An antibody Fv against an Ecp2 domain protein from Stachybotrys

The starting design is an antibody Fv that sits across loops and neighboring strands of an Ecp2 effector protein domain-containing protein from Stachybotrys. All structures here are models, and every gain, loss or lack of change is calculated rather than measured.

Target sequence, possibly a single domain of the protein: MRVSGLLAIVPLIAGVQSQGVGVGVKFEVSTNLEDCNAARPFVGWAGWYDDVDECNQLLDPVPNPRYGNAARATLVNPGWAVELFSELNCWGDSIYLDTPYACEATASGAVLHSWRLVRT

Starting design: VH: QVQLQQSGPEVVKPGASVKMSCKASGYTFTGLSMHWVRQKPGQGLDWIGYIKPKDGYTDYDEKFKGKATLTSDTSTSTAYMELSSLRSEDTAVYYCARVDKRRKKSGAFAYWGQGTLVTVSS VL: DIVMTQSPDSLAVSLGERVTMNCKSSQSLLRPHHGKNALAWYQQKPGQSPKLLIYWASTRDSGVPDRFSGSGSGTDFTLTISSVQAEDVAVYYCQQSYSKPTFGGGTKLEIK

Modelled complex:
């Protein structure tokens, strides 16, 4: 099943390697830049090629919503990037992930609410 | 070629509801959002809201929350807007519009329906 | 909400004249990583739907005559028609897509 947004819950116990096929970028969201730099994310996502330019809302499960203003990519296929936005619907101020393990945070500290996979 | 075909004009009394349609052809309906825009007679353009057909997600401008309801039917490639509790100031042309895949990053509306005129007369 | 302000409200020009109309936004529309502004221009002829002319502030949509050009950056944008033709009689709208879409009030172009 391909579900953009819930990578951290994917039950892949066997050595199935299909996760890298069709994926442009994998990334993680952290509460802030400090947590990002310390590799302490609270959620991860994958951007699939077929979903390029499609806006995804960062909607956590209701009981324990987590929010953060920082993110880093953990996989970047050449020619791809992820753009994360401070508003829903891929609106507002944004950060751009095109380099693995390089943390980015919103300049204002604004919480990230949406994202999309883009071609560079 | 992408086409957005809207339902015909409606004349209704105050307090009524109307449901209009926007049928898409020439592209993958579920691939991109469908937006709705109002134009009152002799006036400019107001963004109403949008729907993502893939998962049914909707969002609305504040002044249309409670007034407009957006739905879609992926089996017929049709988006719908229902307007409730109509008043004379709701008389307007209502457009559906969407971005083109080639220009998606811009957020510009490359395709527009012909508009549905709703007239609310007492 | 990002407020879009167009000027002038209307223009009347002779055929073949150069026309400039302005659009201002209440905040910057620049997307830094794209190096482009989230600003579009539309033409709406009498009795018709809006038609996209310009996106990313300066990129002409396919099929749009090259007499139409867009320029500007940040908060100040301009649509220029280098030599007005009779078929250019319309209202022109700017629209931002940096945030929730909002439109300018329009500039009406007439031939005198």
């Amino acid at each position: 099943m391909r579900v953009s947004g819930l990578l951290a819950i994917v039950p892949l116990i066997a050595g199935v390697q299909s996760q890298g096929v069709g994926v442009g970028v994998k990334f993680e969201v952290s509460t802030n830049l400090e947590d990002c730099n310390a590799a302490r994310p609270f959620v991860g996502w994958a951007g699939w090629y077929d979903d390029v330019d499609e806006c995804n809302q960062l909607l956590d499960p209701v009981p324990n919503p987590r929010y953060g203003n920082a993110a880093r990519a953990t996989l970047v296929n050449p020619g791809w990037a992820v753009e994360l936005f401070s508003e829903l619907n891929c609106w507002g101020d944004s950060i751009y992930l095109d380099t693995p393990y390089a943390c980015e945070a919103t300049a204002s500290g604004a919480v990230l609410h949406s994202w999309r996979l883009v071609r560079t | 070629q992408v086409q957005l075909q809207q339902s015909g004009p409606e004349v209704v009394k105050p307090g009524a509801s109307v449901k209009m349609s926007c049928k898409a052809s020439g592209y993958t309906f579920t691939g991109l959002s469908m937006h709705w825009v109002r134009q009152k007679p002799g006036q400019g353009l107001d963004w109403i809201g949008y729907i993502k057909p893939k998962d049914g997600y909707t969002d609305y401008d504040e002044k249309f929350k409670g007034k407009a309801t957006l739905t879609s039917d992926t089996s017929t490639s049709t988006a719908y807007m229902e307007l409730s509790s109509l008043r004379s100031e709701d008389t307007a042309v209502y457009y559906c519009a969407r971005v083109d895949k080639r220009r998606k990053k811009s957020g510009a509306f490359a395709y527009w329906g012909q508009g549905t005129l709703v007239t609310v007369s007492s | 909400d990002i407020v879009m302000t167009q000027s002038p409200d209307s223009l009347a020009v002779s055929l073949g004249e150069r026309v400039t109309m302005n659009c201002k936004s209440s905040q910057s529309l620049l997307r830094p990583h794209h190096g482009k502004n989230a600003l579009a221009w539309y033409q709406q002829k009498p009795g018709q739907s809006p038609k996209l002319l310009i996106y990313w502030a300066s990129t002409r949509d396919s099929g749009v005559p090259d007499r139409f050009s867009g320029s500007g950056s940040g908060t100040d944008f301009t649509l220029t028609i280098s030599s007005v033709q009779a078929e250019d009689v319309a209202v022109y709208y700017c629209q931002q897509s940096y945030s929730k879409p909002t439109f300018g009030g329009g500039t009406k172009l007439e031939i005198k």

Residues are numbered sequentially along each chain, without an antibody numbering scheme. Heavy-chain Trp47 and light-chain Lys100 and Pro101 gather around target Trp91. Heavy-chain CDR-H2 meets target Asn89 and an acidic loop containing Glu54, while light-chain CDR-L1 lies over the strands bearing target Glu83, Phe85 and Tyr96. Each variant is compared with the template, the best design up to that point.

Light-chain Y98D replaces a CDR-L3 tyrosine that lies against target Gly92, shares a backbone hydrogen bond with it, and hydrogen-bonds to target Asp93. Predicted binding is much weaker. No reliable pose emerges, plausibly because aspartate removes a broad packing surface and brings negative charge close to Asp93.

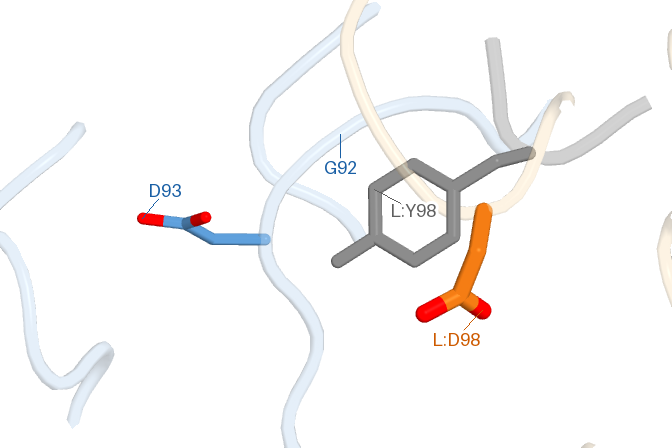
Light-chain Y98D beside target Gly92 and Asp93, with the old side chain gray, the new one orange and target residues blue. Here and below, any dashes link polar atoms that lie close in one sampled model; the text follows the consensus of the predictions, so the two can differ.

Light-chain R31Y+S99R alters two polar contacts. Arg31 rests on target Phe85 and hydrogen-bonds to the target's Gly92 backbone, and Ser99 hydrogen-bonds to target Glu87. The pair is computed to be strongly unfavorable. The Fv cannot be placed with confidence, and neither mutation can be blamed individually.

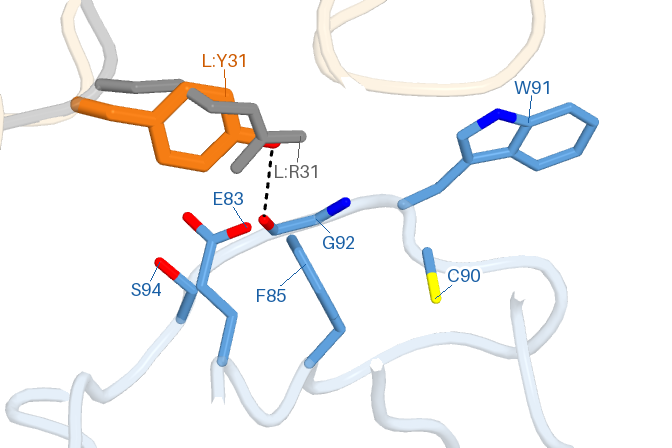
Light-chain R31Y with target Glu83, Phe85, Gly92 and Ser94.

Heavy-chain Y50F+Y57T changes two CDR-H2 tyrosines. Tyr50 packs against and hydrogen-bonds to target Asn89, while Tyr57 leans on target Gln57. Predicted binding is stronger, and this variant becomes the template. Phe50 touches both Asn89 and target Trp91, and Thr57 still reaches Gln57. Heavy-chain His35 also settles against Trp91, and light-chain His34 against target Glu83. Closer packing may outweigh the hydrogen bonds to Asn89 lost by position 50 and heavy-chain Asp59.

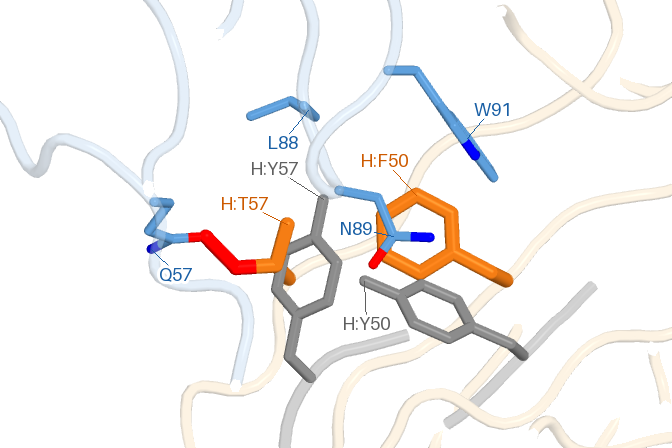
Heavy-chain Y50F+Y57T with target Gln57, Leu88, Asn89 and Trp91.

Heavy-chain K105L exchanges a CDR-H3 lysine that now lies against target Asp53, Arg116 and Val118. The mutation is expected to help and is carried forward. Leucine keeps the contacts with Asp53 and Arg116 but leaves Val118. The lysine formed no salt bridge here, so a neutral side chain probably supplies useful packing without holding a positive charge beside Arg116.

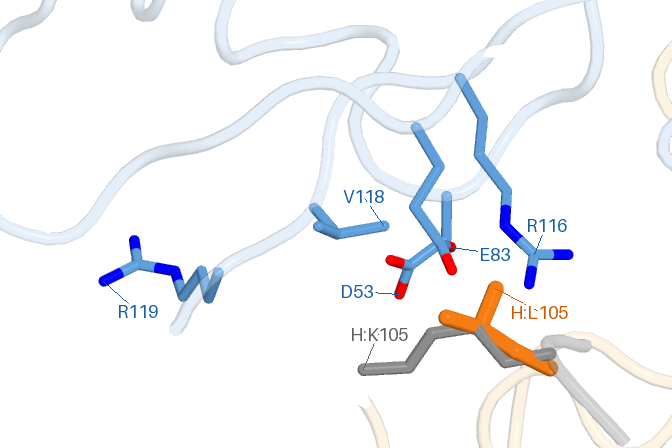
Heavy-chain K105L with target Asp53, Arg116 and Val118.

Light-chain S97K lengthens a CDR-L3 residue that only grazes target Trp91. Binding is predicted to weaken. Lysine makes the same marginal contact, so the interactions with the target do not explain the loss.

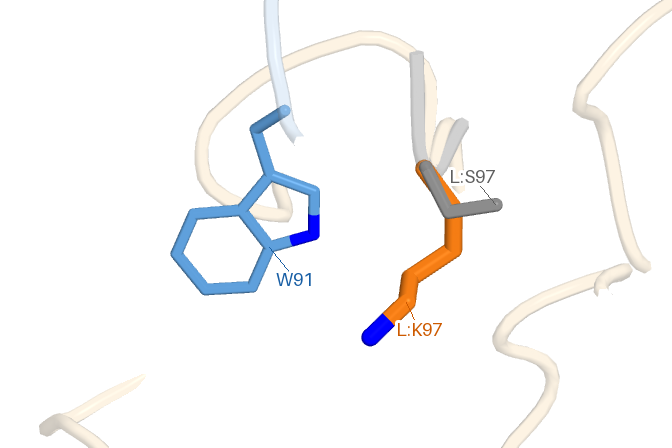
Light-chain S97K near target Trp91.

In light-chain Y98Q+P101Y, the residues replaced are the tyrosine covering target Gly92 and Asp93 and the proline against target Trp91. The combination is expected to hurt badly. It yields no dependable pose. Loss of the ring at position 98 could contribute, as could a change in the shape of CDR-L3 without its proline.

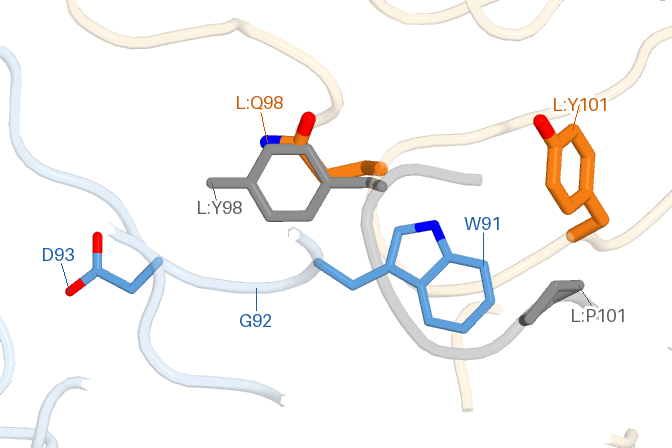
Light-chain Y98Q+P101Y with target Trp91, Gly92 and Asp93.

Heavy-chain F50L + light-chain R31Y spans both domains. Phe50 contacts target Asn89 and Trp91, while Arg31 contacts target Phe85 and Gly92 and lies near the like-charged target Arg116. Predicted binding is far weaker. Both replacements keep the packing partners, and Tyr31 retains the Gly92 hydrogen bond and adds target Ser94. Heavy-chain Asp59 regains its bond to Asn89, but heavy-chain His35, Lys52 and Thr57 lose their holds on target Trp91, Cys55 and Gln57, respectively. The heavy chain may therefore sit less snugly, though either mutation could be responsible.

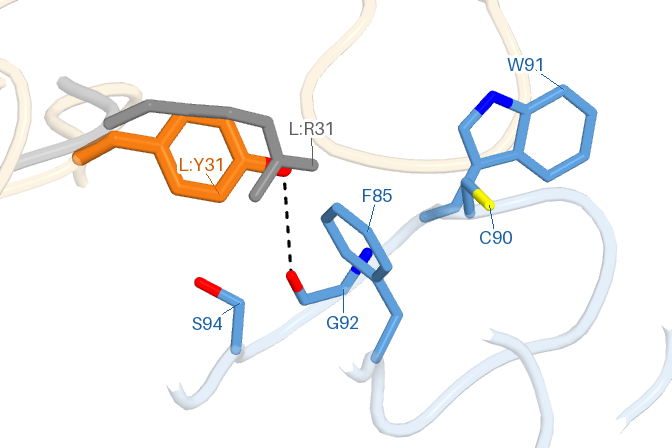
Light-chain R31Y with target Phe85, Gly92 and Ser94.

Light-chain Y98F removes just the hydroxyl from the tyrosine that packs on target Gly92 and Asp93 and hydrogen-bonds to both. Predicted binding is essentially unchanged, and the template keeps tyrosine. Phenylalanine gives up Asp93 but preserves the packing and backbone hydrogen bond at Gly92. This suggests that the ring matters much more than its hydroxyl.

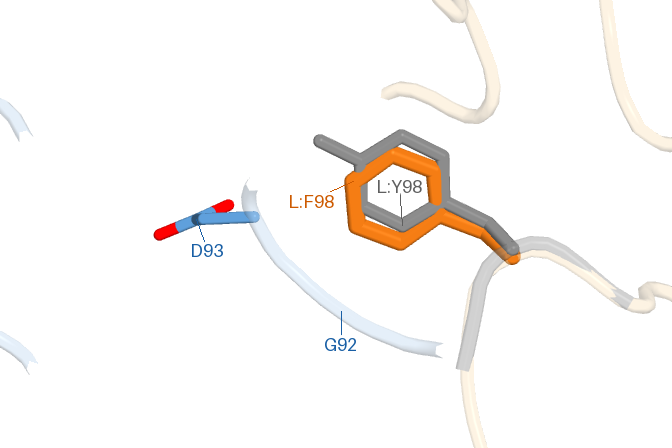
Light-chain Y98F beside target Gly92 and Asp93.

Heavy-chain K101Y + light-chain H34E replaces a lysine salt-bridged to target Glu54 and a histidine that touches and hydrogen-bonds to target Glu83. The computed effect is about neutral, so neither mutation is kept. Tyr101 trades the salt bridge for packing on target Asp53 and Glu54. Glu34 pairs with target Arg116 but sits near the like charge of Glu83, while light-chain Arg31 gains a salt bridge to Glu83 and a hydrogen bond to target Ser94. The gains and losses seem to cancel.

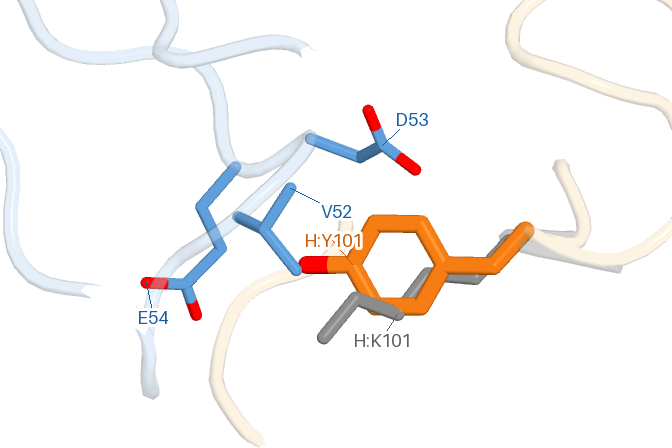
Heavy-chain K101Y with target Val52, Asp53 and Glu54.

Heavy-chain F50Y + light-chain Y98Q restores a hydroxyl to the ring against target Asn89 and Trp91 and removes the ring over target Gly92 and Asp93. Predicted binding is much weaker, with no trustworthy pose. The starting design accommodates Tyr50, which makes Gln98 the likelier main cause, although this variant does not separate them.

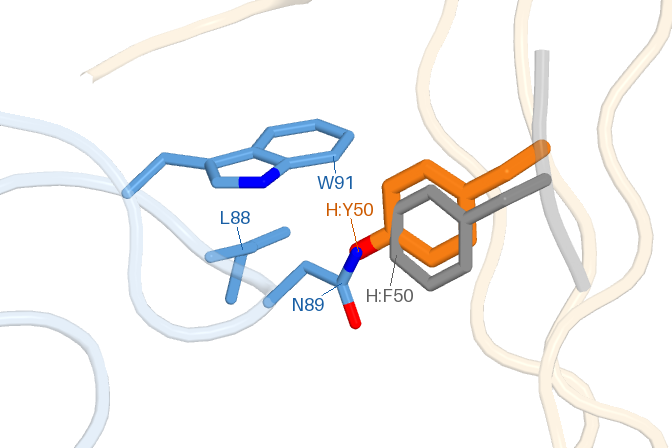
Heavy-chain F50Y with target Leu88, Asn89 and Trp91.

Heavy-chain H35W + light-chain P101T changes two residues that both pack against target Trp91. Together they are computed to be unfavorable. Both replacements still touch Trp91, and Trp35 also reaches target Asn89, but heavy-chain Asp59 loses contact with target Leu88. The larger ring or the loss of proline's rigidity may disturb the fit around Trp91.

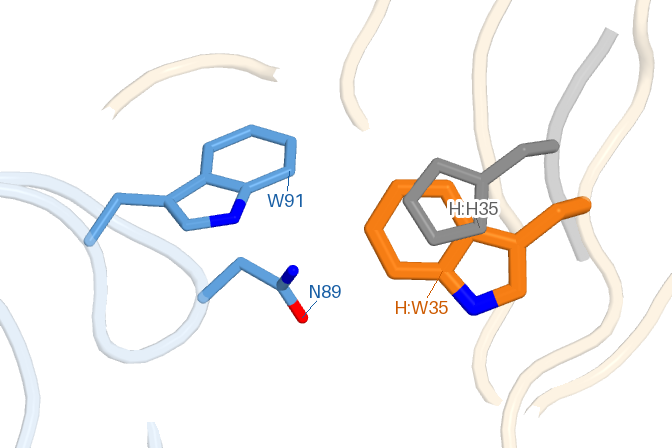
Heavy-chain H35W with target Asn89 and Trp91.

Heavy-chain K52M+K104A removes two positive charges. Lys52 hydrogen-bonds to the backbone of target Cys55, whereas Lys104 has no persistent target contact in this template. Predicted binding is stronger, and both mutations enter the template. Met52 only brushes target Cys55, Gln57 and Asn89, and Ala104 barely reaches target Asp53 and Arg116. The benefit may come through their neighbors. Heavy-chain Ser33 now hydrogen-bonds to Asn89, and heavy-chain Lys54 exchanges its salt bridge with target Glu54 for hydrogen bonds to the Cys55 backbone and target Asn56.

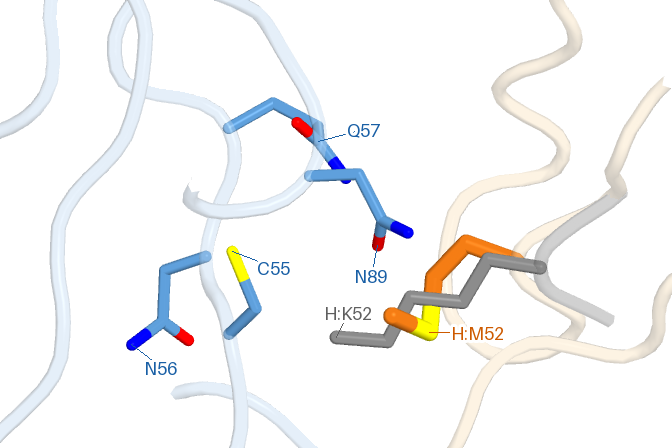
Heavy-chain K52M with target Cys55, Asn56, Gln57 and Asn89.

Heavy-chain T28G + light-chain S97K involves a threonine with no lasting target contact and the serine at the fringe of target Trp91. The variant is expected to hurt binding. Its contacts are unchanged and offer no explanation, but the result agrees with that for S97K alone.

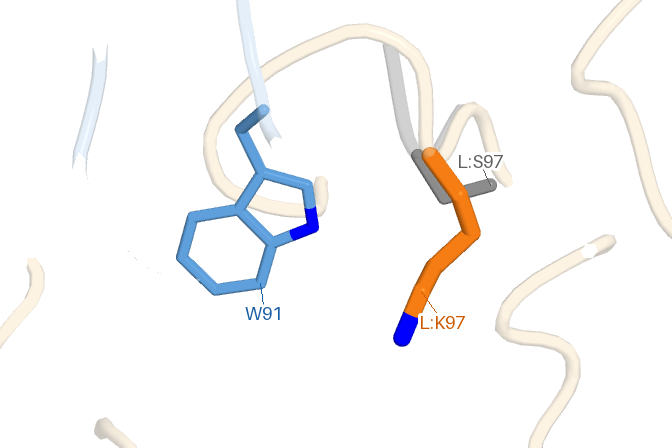
Light-chain S97K near target Trp91.

Light-chain H33W+Y98L replaces the histidine resting on target Tyr96 and the tyrosine contacting target Gly92 and Asp93. Predicted binding weakens. Trp33 spreads over target Glu83, Tyr96 and Val118 and hydrogen-bonds to Tyr96, and light-chain Arg31 gains a bond to the backbone of target Cys90. Leu98, however, keeps only the backbone hydrogen bond to Gly92. The lost ring packing may cost more than the new contacts return.

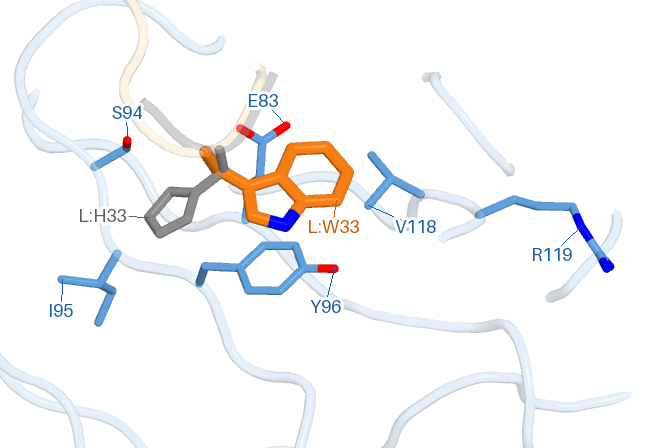
Light-chain H33W with target Glu83, Tyr96 and Val118.

Heavy-chain G31Y + light-chain Y98G adds a ring where glycine skims target Glu54 and removes the one over target Gly92. This exchange is computed to be very unfavorable. Tyr31 packs on Glu54, but Gly98 retains only its backbone hydrogen bond. Heavy-chain Lys54 also loses its bond to target Cys55, and light-chain Arg31 leaves target Phe85. Again, the backbone bond at position 98 appears insufficient without an aromatic side chain.

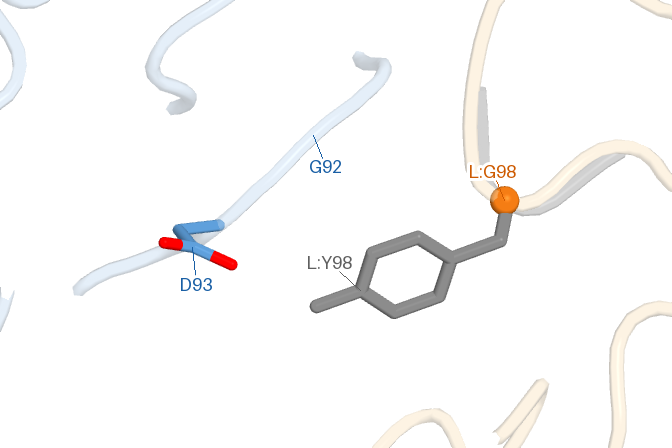
Light-chain Y98G beside target Gly92 and Asp93.

Heavy-chain T57Y+A104K returns two positions to their starting residues, replacing the threonine against target Gln57 and Leu88 and the alanine near target Asp53 and Arg116. Predicted binding is far weaker. Tyr57 touches the same partners, Lys104 finds no stable one, and heavy-chain Lys54 recovers its salt bridge with target Glu54. The contacts do not account for so large a loss, though the result is consistent with a preference for small residues at one or both positions.

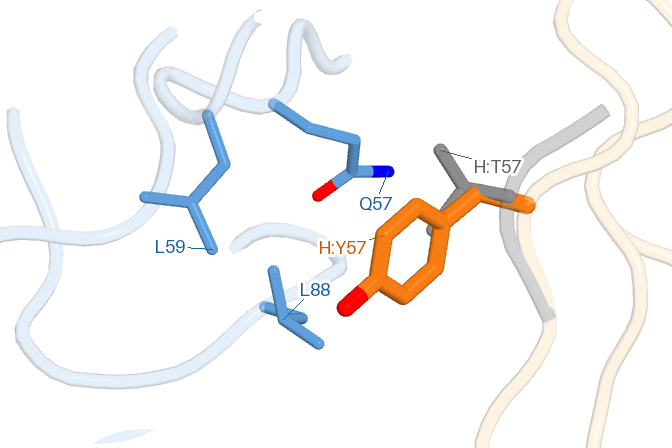
Heavy-chain T57Y with target Gln57, Leu59 and Leu88.

Heavy-chain T57Y + light-chain H33Y enlarges the threonine on target Gln57 and Leu88 and the histidine on target Tyr96. The pair is expected to hurt. Both tyrosines keep those partners, with Tyr57 adding target Leu59 and Tyr33 adding target Ile95. Broader contact thus brings no predicted benefit, and the cause of the loss remains unclear.

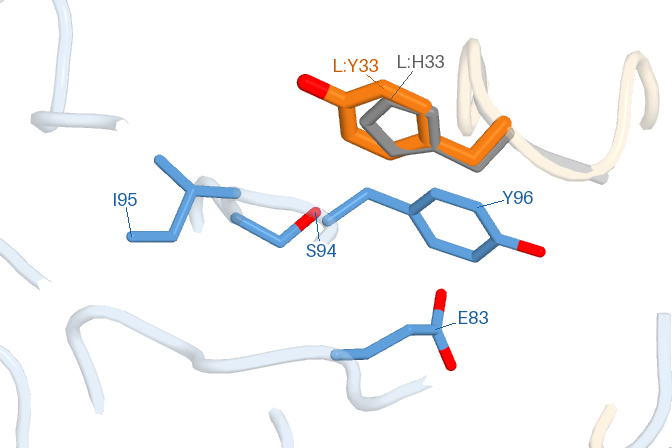
Light-chain H33Y with target Glu83, Ser94, Ile95 and Tyr96.

The best design overall carries heavy-chain Y50F+K52M+Y57T+K104A+K105L and the original light chain. Its predicted binding is much stronger than that of the starting design, and its interface is modelled with confidence.

Final design: VH: QVQLQQSGPEVVKPGASVKMSCKASGYTFTGLSMHWVRQKPGQGLDWIGFIMPKDGTTDYDEKFKGKATLTSDTSTSTAYMELSSLRSEDTAVYYCARVDKRRALSGAFAYWGQGTLVTVSS VL: DIVMTQSPDSLAVSLGERVTMNCKSSQSLLRPHHGKNALAWYQQKPGQSPKLLIYWASTRDSGVPDRFSGSGSGTDFTLTISSVQAEDVAVYYCQQSYSKPTFGGGTKLEIK

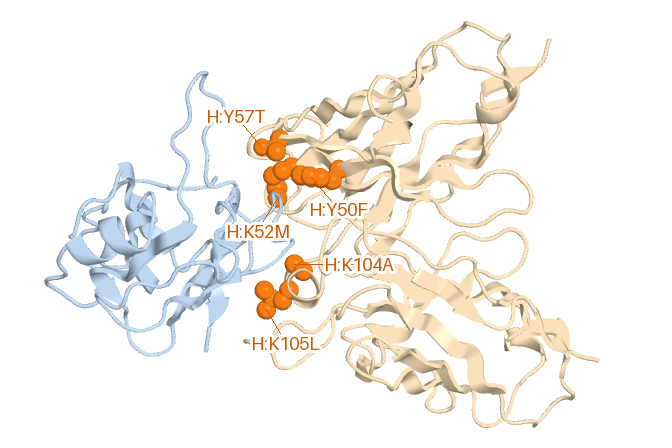
The final complex, with the target pale blue, the binder pale orange and side chains that differ from the start shown as orange spheres.

On this target, the predictions favor a close fit around the loop from Asn89 to Asp93. Target Trp91 is enclosed by heavy-chain His35, Trp47 and Phe50 and light-chain Lys100 and Pro101. Next to it, target Gly92 calls for an aromatic ring at light-chain position 98, either tyrosine or phenylalanine. Polar groups complete the site, with heavy-chain Ser33 at target Asn89, heavy-chain Lys54 at target Cys55 and Asn56, and light-chain His34 and Ser99 at target Glu83 and Glu87. Light-chain Arg31 and His33 cover target Phe85 and Tyr96, and heavy-chain Lys101 pairs with target Glu54, although that salt bridge appears replaceable.

Despite the target's many acidic residues, the predictions do not reward positive charge everywhere. They favor leucine over lysine at heavy-chain position 105, beside target Arg116. They also favor neutral residues at heavy-chain positions 52 and 104 and the compact threonine at 57, though these were tested only in pairs. The changes to avoid are a nonaromatic residue at light-chain position 98 and lysine at light-chain position 97. Larger rings at heavy-chain positions 35 and 57 or light-chain position 33 also deserve caution, since the variants in which they add contacts have weaker predicted binding.